Nanobody changes against an AraC-type domain: what the predicted interface wants

The target is an AraC-type arabinose-binding/dimerisation domain-containing protein known from metagenomes; the sequence used may be only one domain of it. Domains of this family typically sit in bacterial transcription regulators.

Target: MKPFRSFARFQIRWKEALGRPECPYLYRWTFLFFGYSIRLHHWLKSDDRRCFHDHSSSLISIILRGHYINVTPTGRHHVKAGSIWRAKAESRHYLDIPKGGAWTLLFFGRPYRKWCFWVDGHRRMRPLKYFHKYGIIQDENYQ

The binder is a nanobody, a single antibody domain that makes contact mostly through three loops, CDR1 to CDR3. Residues are numbered sequentially along each chain.

Starting design: EVQLVESGGGVVQPGGSLRLSCVASRIIFSETWMAWYRQTPGNQRDWLATISDDGDTVYADSVKGRFTVSRDNAKNTVYLQMNSLRPEDTALYYCRDFFGNYWGQGTLVTVSS

Predicted complex (target, then binder):
Amino acid sequence: MKPFRSFARFQIRWKEALGRPECPYLYRWTFLFFGYSIRLHHWLKSDDRRCFHDHSSSLISIILRGHYINVTPTGRHHVKAGSIWRAKAESRHYLDIPKGGAWTLLFFGRPYRKWCFWVDGHRRMRPLKYFHKYGIIQDENYQ
Amino acid sequence: EVQLVESGGGVVQPGGSLRLSCVASRIIFSETWMAWYRQTPGNQRDWLATISDDGDTVYADSVKGRFTVSRDNAKNTVYLQMNSLRPEDTALYYCRDFFGNYWGQGTLVTVSS
């Protein structure tokens, strides 16, 4: 668990590109306050679709524009603008983002656990070891 | 544009130690994974180590036990502590935003008697 420094009671992170600068998979705006965060995401490409992942805190997601498929162990769930869903940190999923992308507003609680990928449906693997073992895949590179 | 500036290279005798630094700017460093690579003339860059935003680390077998990567998010800096240096560690050392395609200019390490 990363400590949130005392002088950083508020942080604003303006539009950051995750992934390659010329081909990001996500743009993100972040407001951090006392370990909590509110994040605006402009999704351009899917999550890593090889394995489900979980989270470091519980979250609420509001779809503002577009649509995507939330893939969980129980199935594939089409989610469109106006939808609200929440997940416990331990919930497993990945997002399948169609062309055209999606905008989401996310509310995260304070991190209280380390998030992992779920390999073989039951084995947790920390993200760094996962990518070291299996490589990094972006949506357009899944064949 | 992301900027990565390596420093701390120099000439050292076999068995010696050096600490390299890489200062990053124009990124959200505390959420960025950082990696070290090295390159010898005529060869591709070799991956050495990666440190996640959470401080998890992985190392190439060739440097495991001798090199340690660490980070200081307050200074937007990642470090590579290199111990028990050998002549084959002579190379140009680069830091990288692990998921990005940005590299620094590199810092030269020479290990020779």

The site combined a greasy helical patch on the target (Pro127, Leu128, Phe131, His132) with charged surroundings, including the target's Arg13, Arg39 and Arg126. In the starting design, the binder's Trp33, Trp47, Thr50, Ser52, Val58 and Phe99 covered the patch. The binder's Asp54 and Asp56 formed salt bridges with the target's Arg126, and its Glu31 formed one with the target's Arg39. Both the structures and the outcomes below were computed by scoring predicted interfaces; nothing was measured in a laboratory. Each mutant was built on the best design so far and compared with it.

1. Ser30His + Ser52Asn + Asp56Leu. My guess was that this mutant weakened binding, and by a large margin; the best design so far stayed as it was. Before the changes, the binder's Asp56 paired with the target's Arg126 and touched its Leu128, Ser52 also touched Leu128, and Ser30 had no steady contact. The mutant gave no reliable placement, so its new contacts cannot be read. Leucine cannot form a salt bridge with Arg126, which may have contributed, but the three changes were not separated.

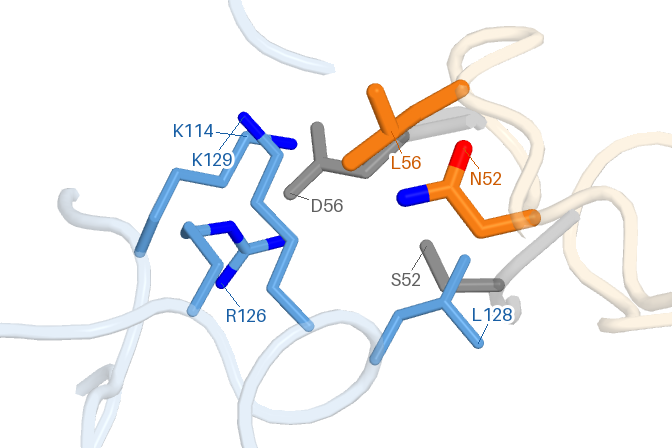
Asp56Leu and Ser52Asn near the target's Lys114, Arg126, Leu128 and Lys129, with the old side chains gray, the new ones orange and the target's residues blue. Here and below, any dashes link polar atoms that lie close in one sampled model; the text counts only contacts that most of the models share.

2. Ile28Tyr + Tyr102Trp. Regarding the target, this mutant was predicted to be about as good a binder as the best design so far, which was kept. The binder's residue 28 had touched only the target's Arg13; as tyrosine it also reached Trp14 and Glu16 and hydrogen-bonded to the backbone of Trp14. Trp102 gained contact with the target's Pro21. The pose shifted, however, and the binder's Glu31 lost its salt bridge with the target's Arg39, which perhaps offset the gains.

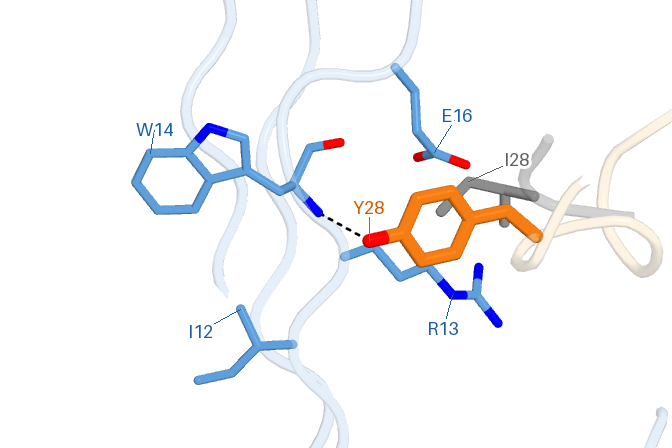
Ile28Tyr beside the target's Ile12, Arg13, Trp14 and Glu16.

3. Ile28Ser + Val58Pro. The model said that this mutant weakened the interface with the target, so it was not carried forward. Ser28 exchanged contact with the target's Arg13 for a hydrogen bond to its Glu16. Pro58 still touched the target's Leu128 but lost His132, and the binder's Glu31 again lost Arg39 as the pose moved. The binder's Asp56 gained a salt bridge with the target's Lys114, evidently not enough to compensate. Loss of greasy contact at 58 is a plausible factor.

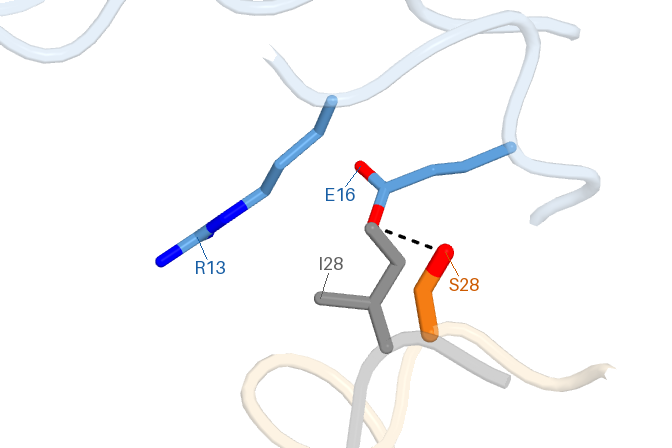
Ile28Ser beside the target's Arg13 and Glu16.

4. Thr50Val + Val58Thr. Within the binder, this pair of changes was predicted to decrease affinity for the target greatly, and the best design so far stayed in place. Both positions had rested on the target's Leu128, with Val58 also touching His132. No dependable pose came back, so the contacts do not show how the interface failed. The pair moved a greasy side chain from 58 to 50, and the two effects cannot be told apart.

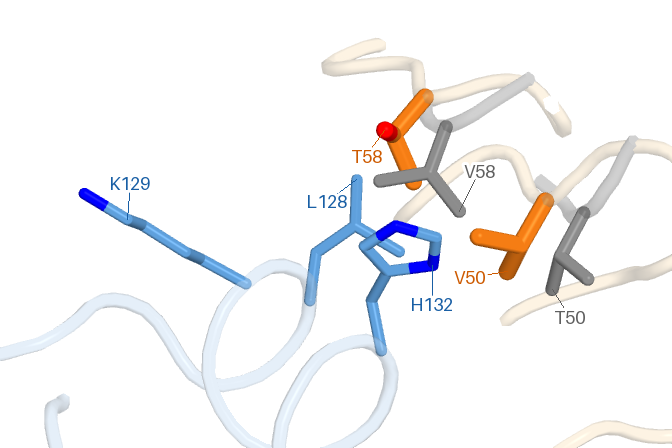
Val58Thr and Thr50Val near the target's Leu128, Lys129 and His132.

5. Ile28His + Val58Leu was a predicted gain for binding and became the best design so far. His28 hydrogen-bonded to the backbone of the target's Lys15 and Ala17 and lay against Glu16 and Ala17. Leu58 kept valine's contacts with the target's Leu128 and His132. The pose shifted: the binder's Thr50 gained a hydrogen bond to the target's His132, while Glu31 gave up Arg39 and settled against Glu16. Histidine's polarity probably suited this stretch of the target, though the share owed to Leu58 is unknown.

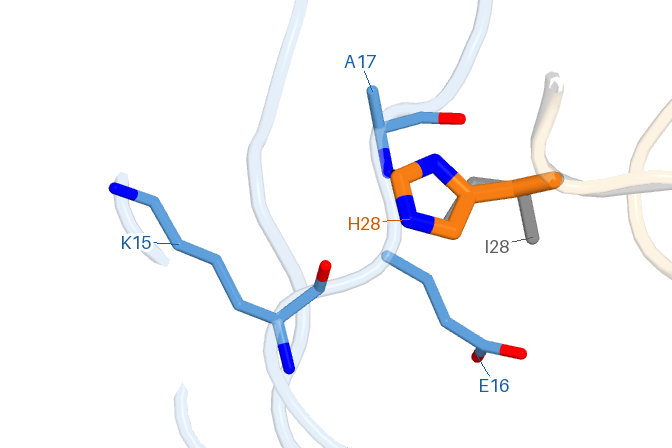
Ile28His, with the old binder laid onto the new pose, beside the target's Lys15, Glu16 and Ala17.

6. Thr50Gln + Asp54Leu. My guess was that this mutant weakened binding severely; it was dropped. In the best design so far, the binder's Thr50 touched the target's Leu128 and His132 and hydrogen-bonded to the latter, while Asp54 held a salt bridge with Arg126. The mutant had no trustworthy pose. Leucine has no charge to offer Arg126, a likely part of the problem, but the larger glutamine may have mattered too.

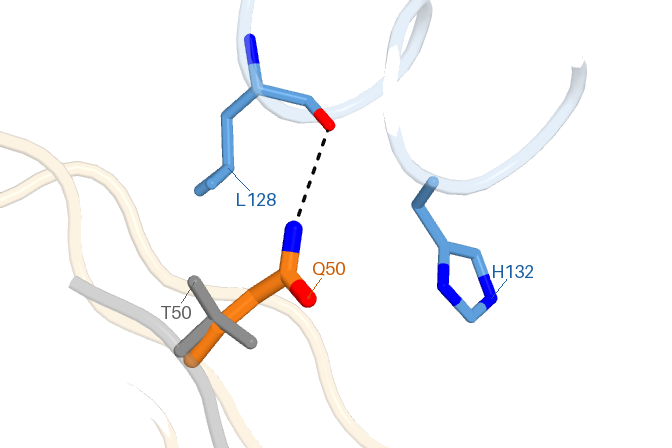
Thr50Gln near the target's Leu128 and His132.

7. Ser30Tyr + Trp33Phe. Regarding the target, this mutant was predicted to be a better binder than the best design so far, and it took over that place. The binder's Ser30 had hydrogen-bonded to the target's Glu16; Tyr30 instead hydrogen-bonded to Gln11 and lay against Arg13. Phe33 kept all of tryptophan's contacts with the target's Pro127, Leu128 and Phe131. The added reach of Tyr30 may explain the gain, since the smaller aromatic ring at 33 cost no listed contact.

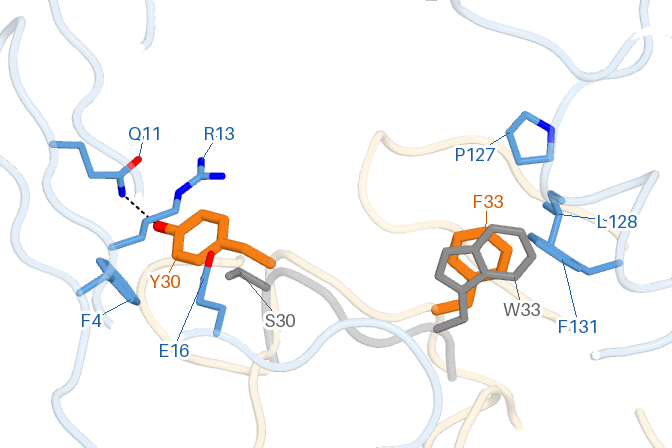
Trp33Phe and Ser30Tyr among the target's Phe4, Gln11, Arg13, Glu16, Pro127, Leu128 and Phe131.

8. Asp54Glu + Thr57Met + Tyr102Arg. The model said that this mutant strengthened the interface with the target, and it became the best design so far. Glu54 kept the salt bridge with the target's Arg126 and added a hydrogen bond to Trp115. Arg102 replaced tyrosine's contact with the target's Pro21 by a salt bridge with Glu22. Residue 57 only grazed the target's Leu128 before and after. The new polar and charged contacts plausibly helped, but the changes were never tested singly.

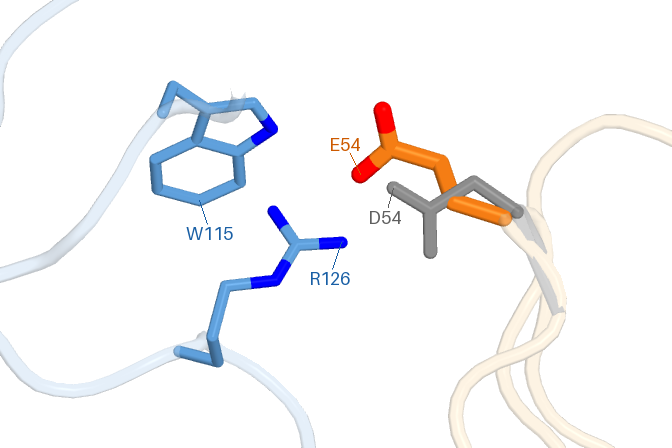
Asp54Glu near the target's Trp115 and Arg126.

9. Phe99Gly + Arg102Lys. Within the binder, these changes were predicted to decrease affinity for the target, and the mutant was set aside. The binder's Phe99 had covered the target's Phe131 and Ile136; Gly99 made only faint contact with Arg20 and Ile136. Lys102 lost the salt bridge with the target's Glu22 despite keeping the positive charge. Glycine has no side chain to fill the greasy spot, a probable cause alongside the lost charge pair.

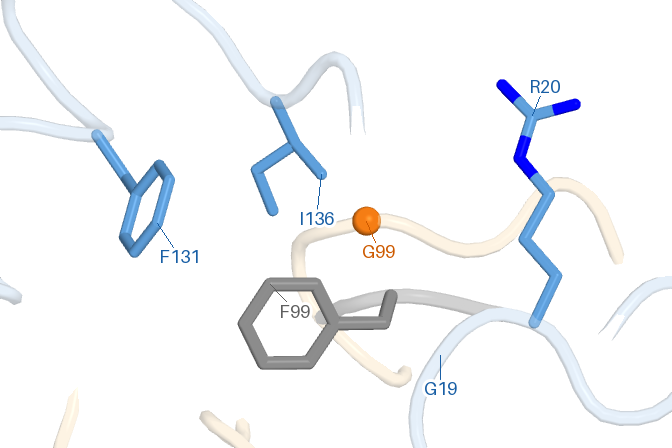
Phe99Gly near the target's Gly19, Arg20, Phe131 and Ile136.

10. Leu58Tyr + Asp97Lys + Phe98Ala was a large predicted loss for binding, leaving the best design so far unchanged. Tyr58 retained leucine's contacts with the target's Leu128 and His132. Asp97 had only brushed the target's Pro21, and Lys97 had no steady contact. The binder's Phe98, by contrast, had covered the target's Phe131, His132 and Ile136, and Ala98 touched none of them steadily. That lost aromatic surface is the likeliest reason the contacts offer.

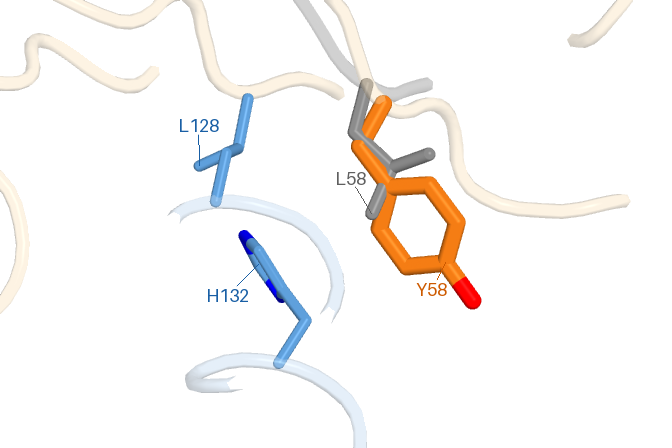
Leu58Tyr near the target's Leu128 and His132.

11. Phe33Leu + Asp56Thr. My guess was that this mutant weakened binding by a wide margin, so it was not kept. The binder's Phe33 had touched the target's Pro127, Leu128 and Phe131, and Asp56 had joined a salt bridge with Arg126 to contact with Leu128. No confident placement was predicted for the mutant. It removed an aromatic ring and a negative charge together, and either loss could have contributed.

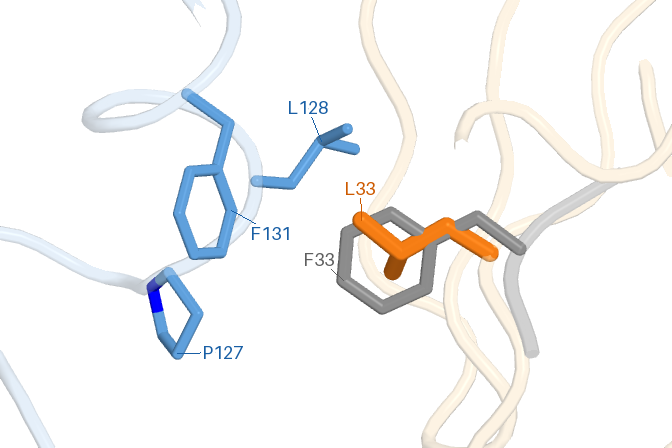
Phe33Leu near the target's Pro127, Leu128 and Phe131.

12. Asp56Asn + Phe98Val. Regarding the target, this mutant was predicted to be a much worse binder than the best design so far, which remained. Asn56 kept a hydrogen bond to the target's Arg126 but lost the salt bridge and the contact with Leu128. Val98 touched only the target's Ile136, no longer Phe131 or His132. The binder's Thr50 also lost His132. A neutral residue at 56 and a smaller one at 98 probably both hurt.

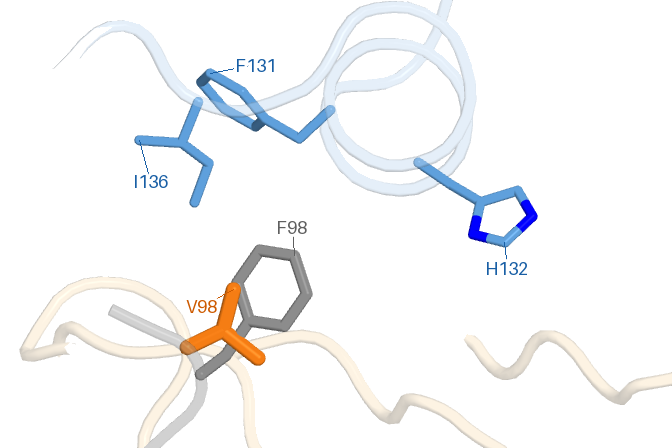
Phe98Val near the target's Phe131, His132 and Ile136.

13. Glu31Tyr + Phe99Tyr. The model said that this mutant weakened the interface with the target, and it went no further. The binder's Glu31 had formed salt bridges with the target's Arg13 and Arg28, despite lying near the like-charged Glu16. Tyr31 kept only a hydrogen bond to Arg13, plus contacts with Glu16, Leu18 and Arg28. Tyr99 held on to the target's Ile136 but swapped Phe131 for Arg20. Losing the negative charge at 31 may have outweighed the added ring.

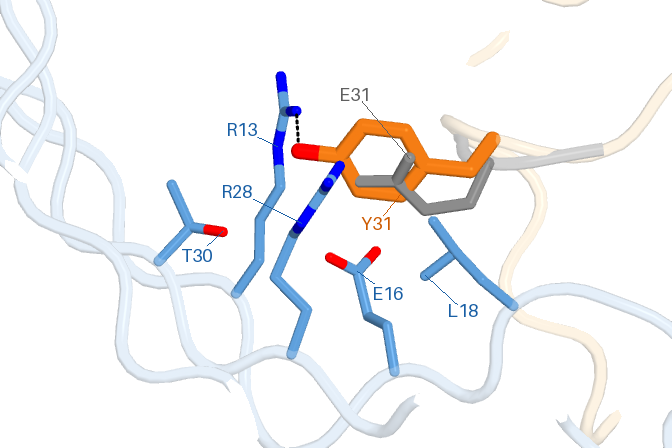
Glu31Tyr among the target's Arg13, Glu16, Leu18, Arg28 and Thr30.

14. Thr50Val + Arg102Tyr. Within the binder, these changes were predicted to decrease affinity for the target, and the best design so far was retained. Val50 still touched the target's Leu128 but lost both the contact and the hydrogen bond with His132. Tyr102 merely grazed Pro21 and Glu22, where Arg102 had formed a salt bridge with Glu22. Valine's side chain cannot hydrogen-bond, and neutral tyrosine cannot pair with Glu22's charge; both probably counted.

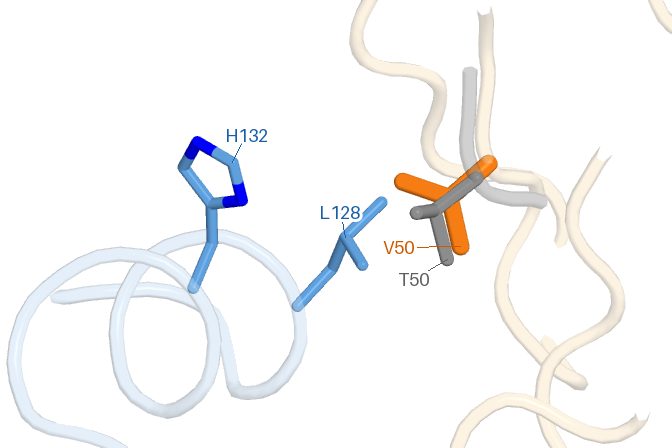
Thr50Val near the target's Leu128 and His132.

15. Phe33Ala + Gly100Lys was a predicted loss for binding and was not carried forward. Ala33 barely reached the target's Leu128 and lost Pro127 and Phe131. Lys100 did gain contact with the target's Pro21, but the binder's Glu54 lost its hydrogen bond to Trp115. Alanine is probably too small to cover the greasy patch that phenylalanine had filled.

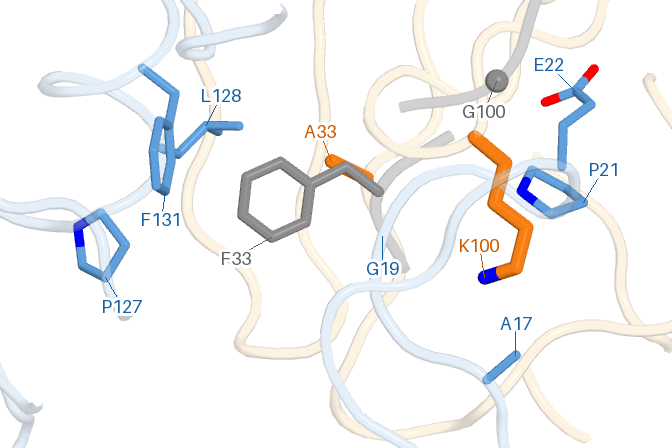
Phe33Ala and Gly100Lys among the target's Ala17, Gly19, Pro21, Glu22, Pro127, Leu128 and Phe131.

16. Asp56Ile + Gly100Met. My guess was that this mutant weakened binding strongly, and the best design so far stood. Ile56 kept contact with the target's Leu128 but lost the salt bridge with Arg126. Met100 gained contact with the target's Leu18 and Gly19. The pose shifted, and the binder's His28 lost Ala17. The missing charge at 56 is a reasonable suspect, though the bulkier residue at 100 could share the blame.

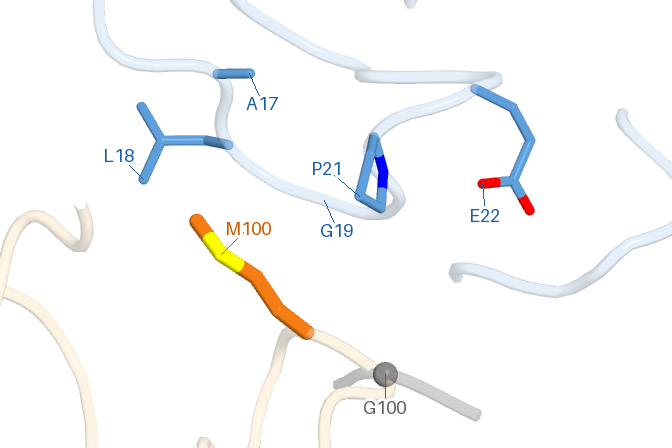
Gly100Met among the target's Ala17, Leu18, Gly19, Pro21 and Glu22.

The overall best was the mutant from paragraph 8, carrying Ile28His, Ser30Tyr, Trp33Phe, Asp54Glu, Thr57Met, Val58Leu and Tyr102Arg. It was predicted to bind far better than the starting design, with a confident interface.

Final design: EVQLVESGGGVVQPGGSLRLSCVASRIHFYETFMAWYRQTPGNQRDWLATISDEGDMLYADSVKGRFTVSRDNAKNTVYLQMNSLRPEDTALYYCRDFFGNRWGQGTLVTVSS

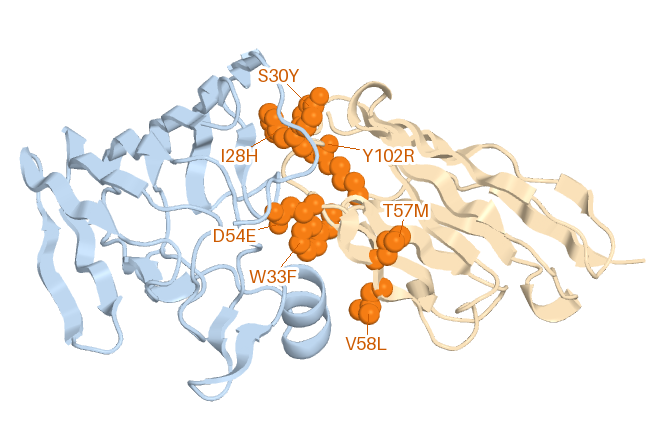
The whole final complex, with the target pale blue, the binder pale orange and the side chains that differ from the start shown as orange spheres.

What this target wants from a binder

The predictions favor aromatic side chains over the greasy patch: phenylalanine at binder positions 33, 98 and 99. Smaller replacements at all three came with losses, as did tyrosine at 99. Leucine at 58 fitted the best design, and threonine at 50 served both the target's Leu128 and His132.

Around that patch, the predictions favor matched charge. Acids at 54 and 56 faced the target's Arg126; every neutral replacement at either position sat in a much weaker mutant, always with other changes. Glutamate at 31 suited the target's Arg13 and Arg28, and arginine at 102 suited Glu22, where lysine and tyrosine did not hold the salt bridge. Histidine at 28 and tyrosine at 30 looked useful beside the target's polar edge, though each arrived with a partner change.

The things to avoid, on these predictions, are shrinking the aromatic residues, neutralizing the acids that face arginine, and giving up the hydrogen bond at 50. Bulk at 100 appeared only in weaker mutants, so its own effect remains unsettled.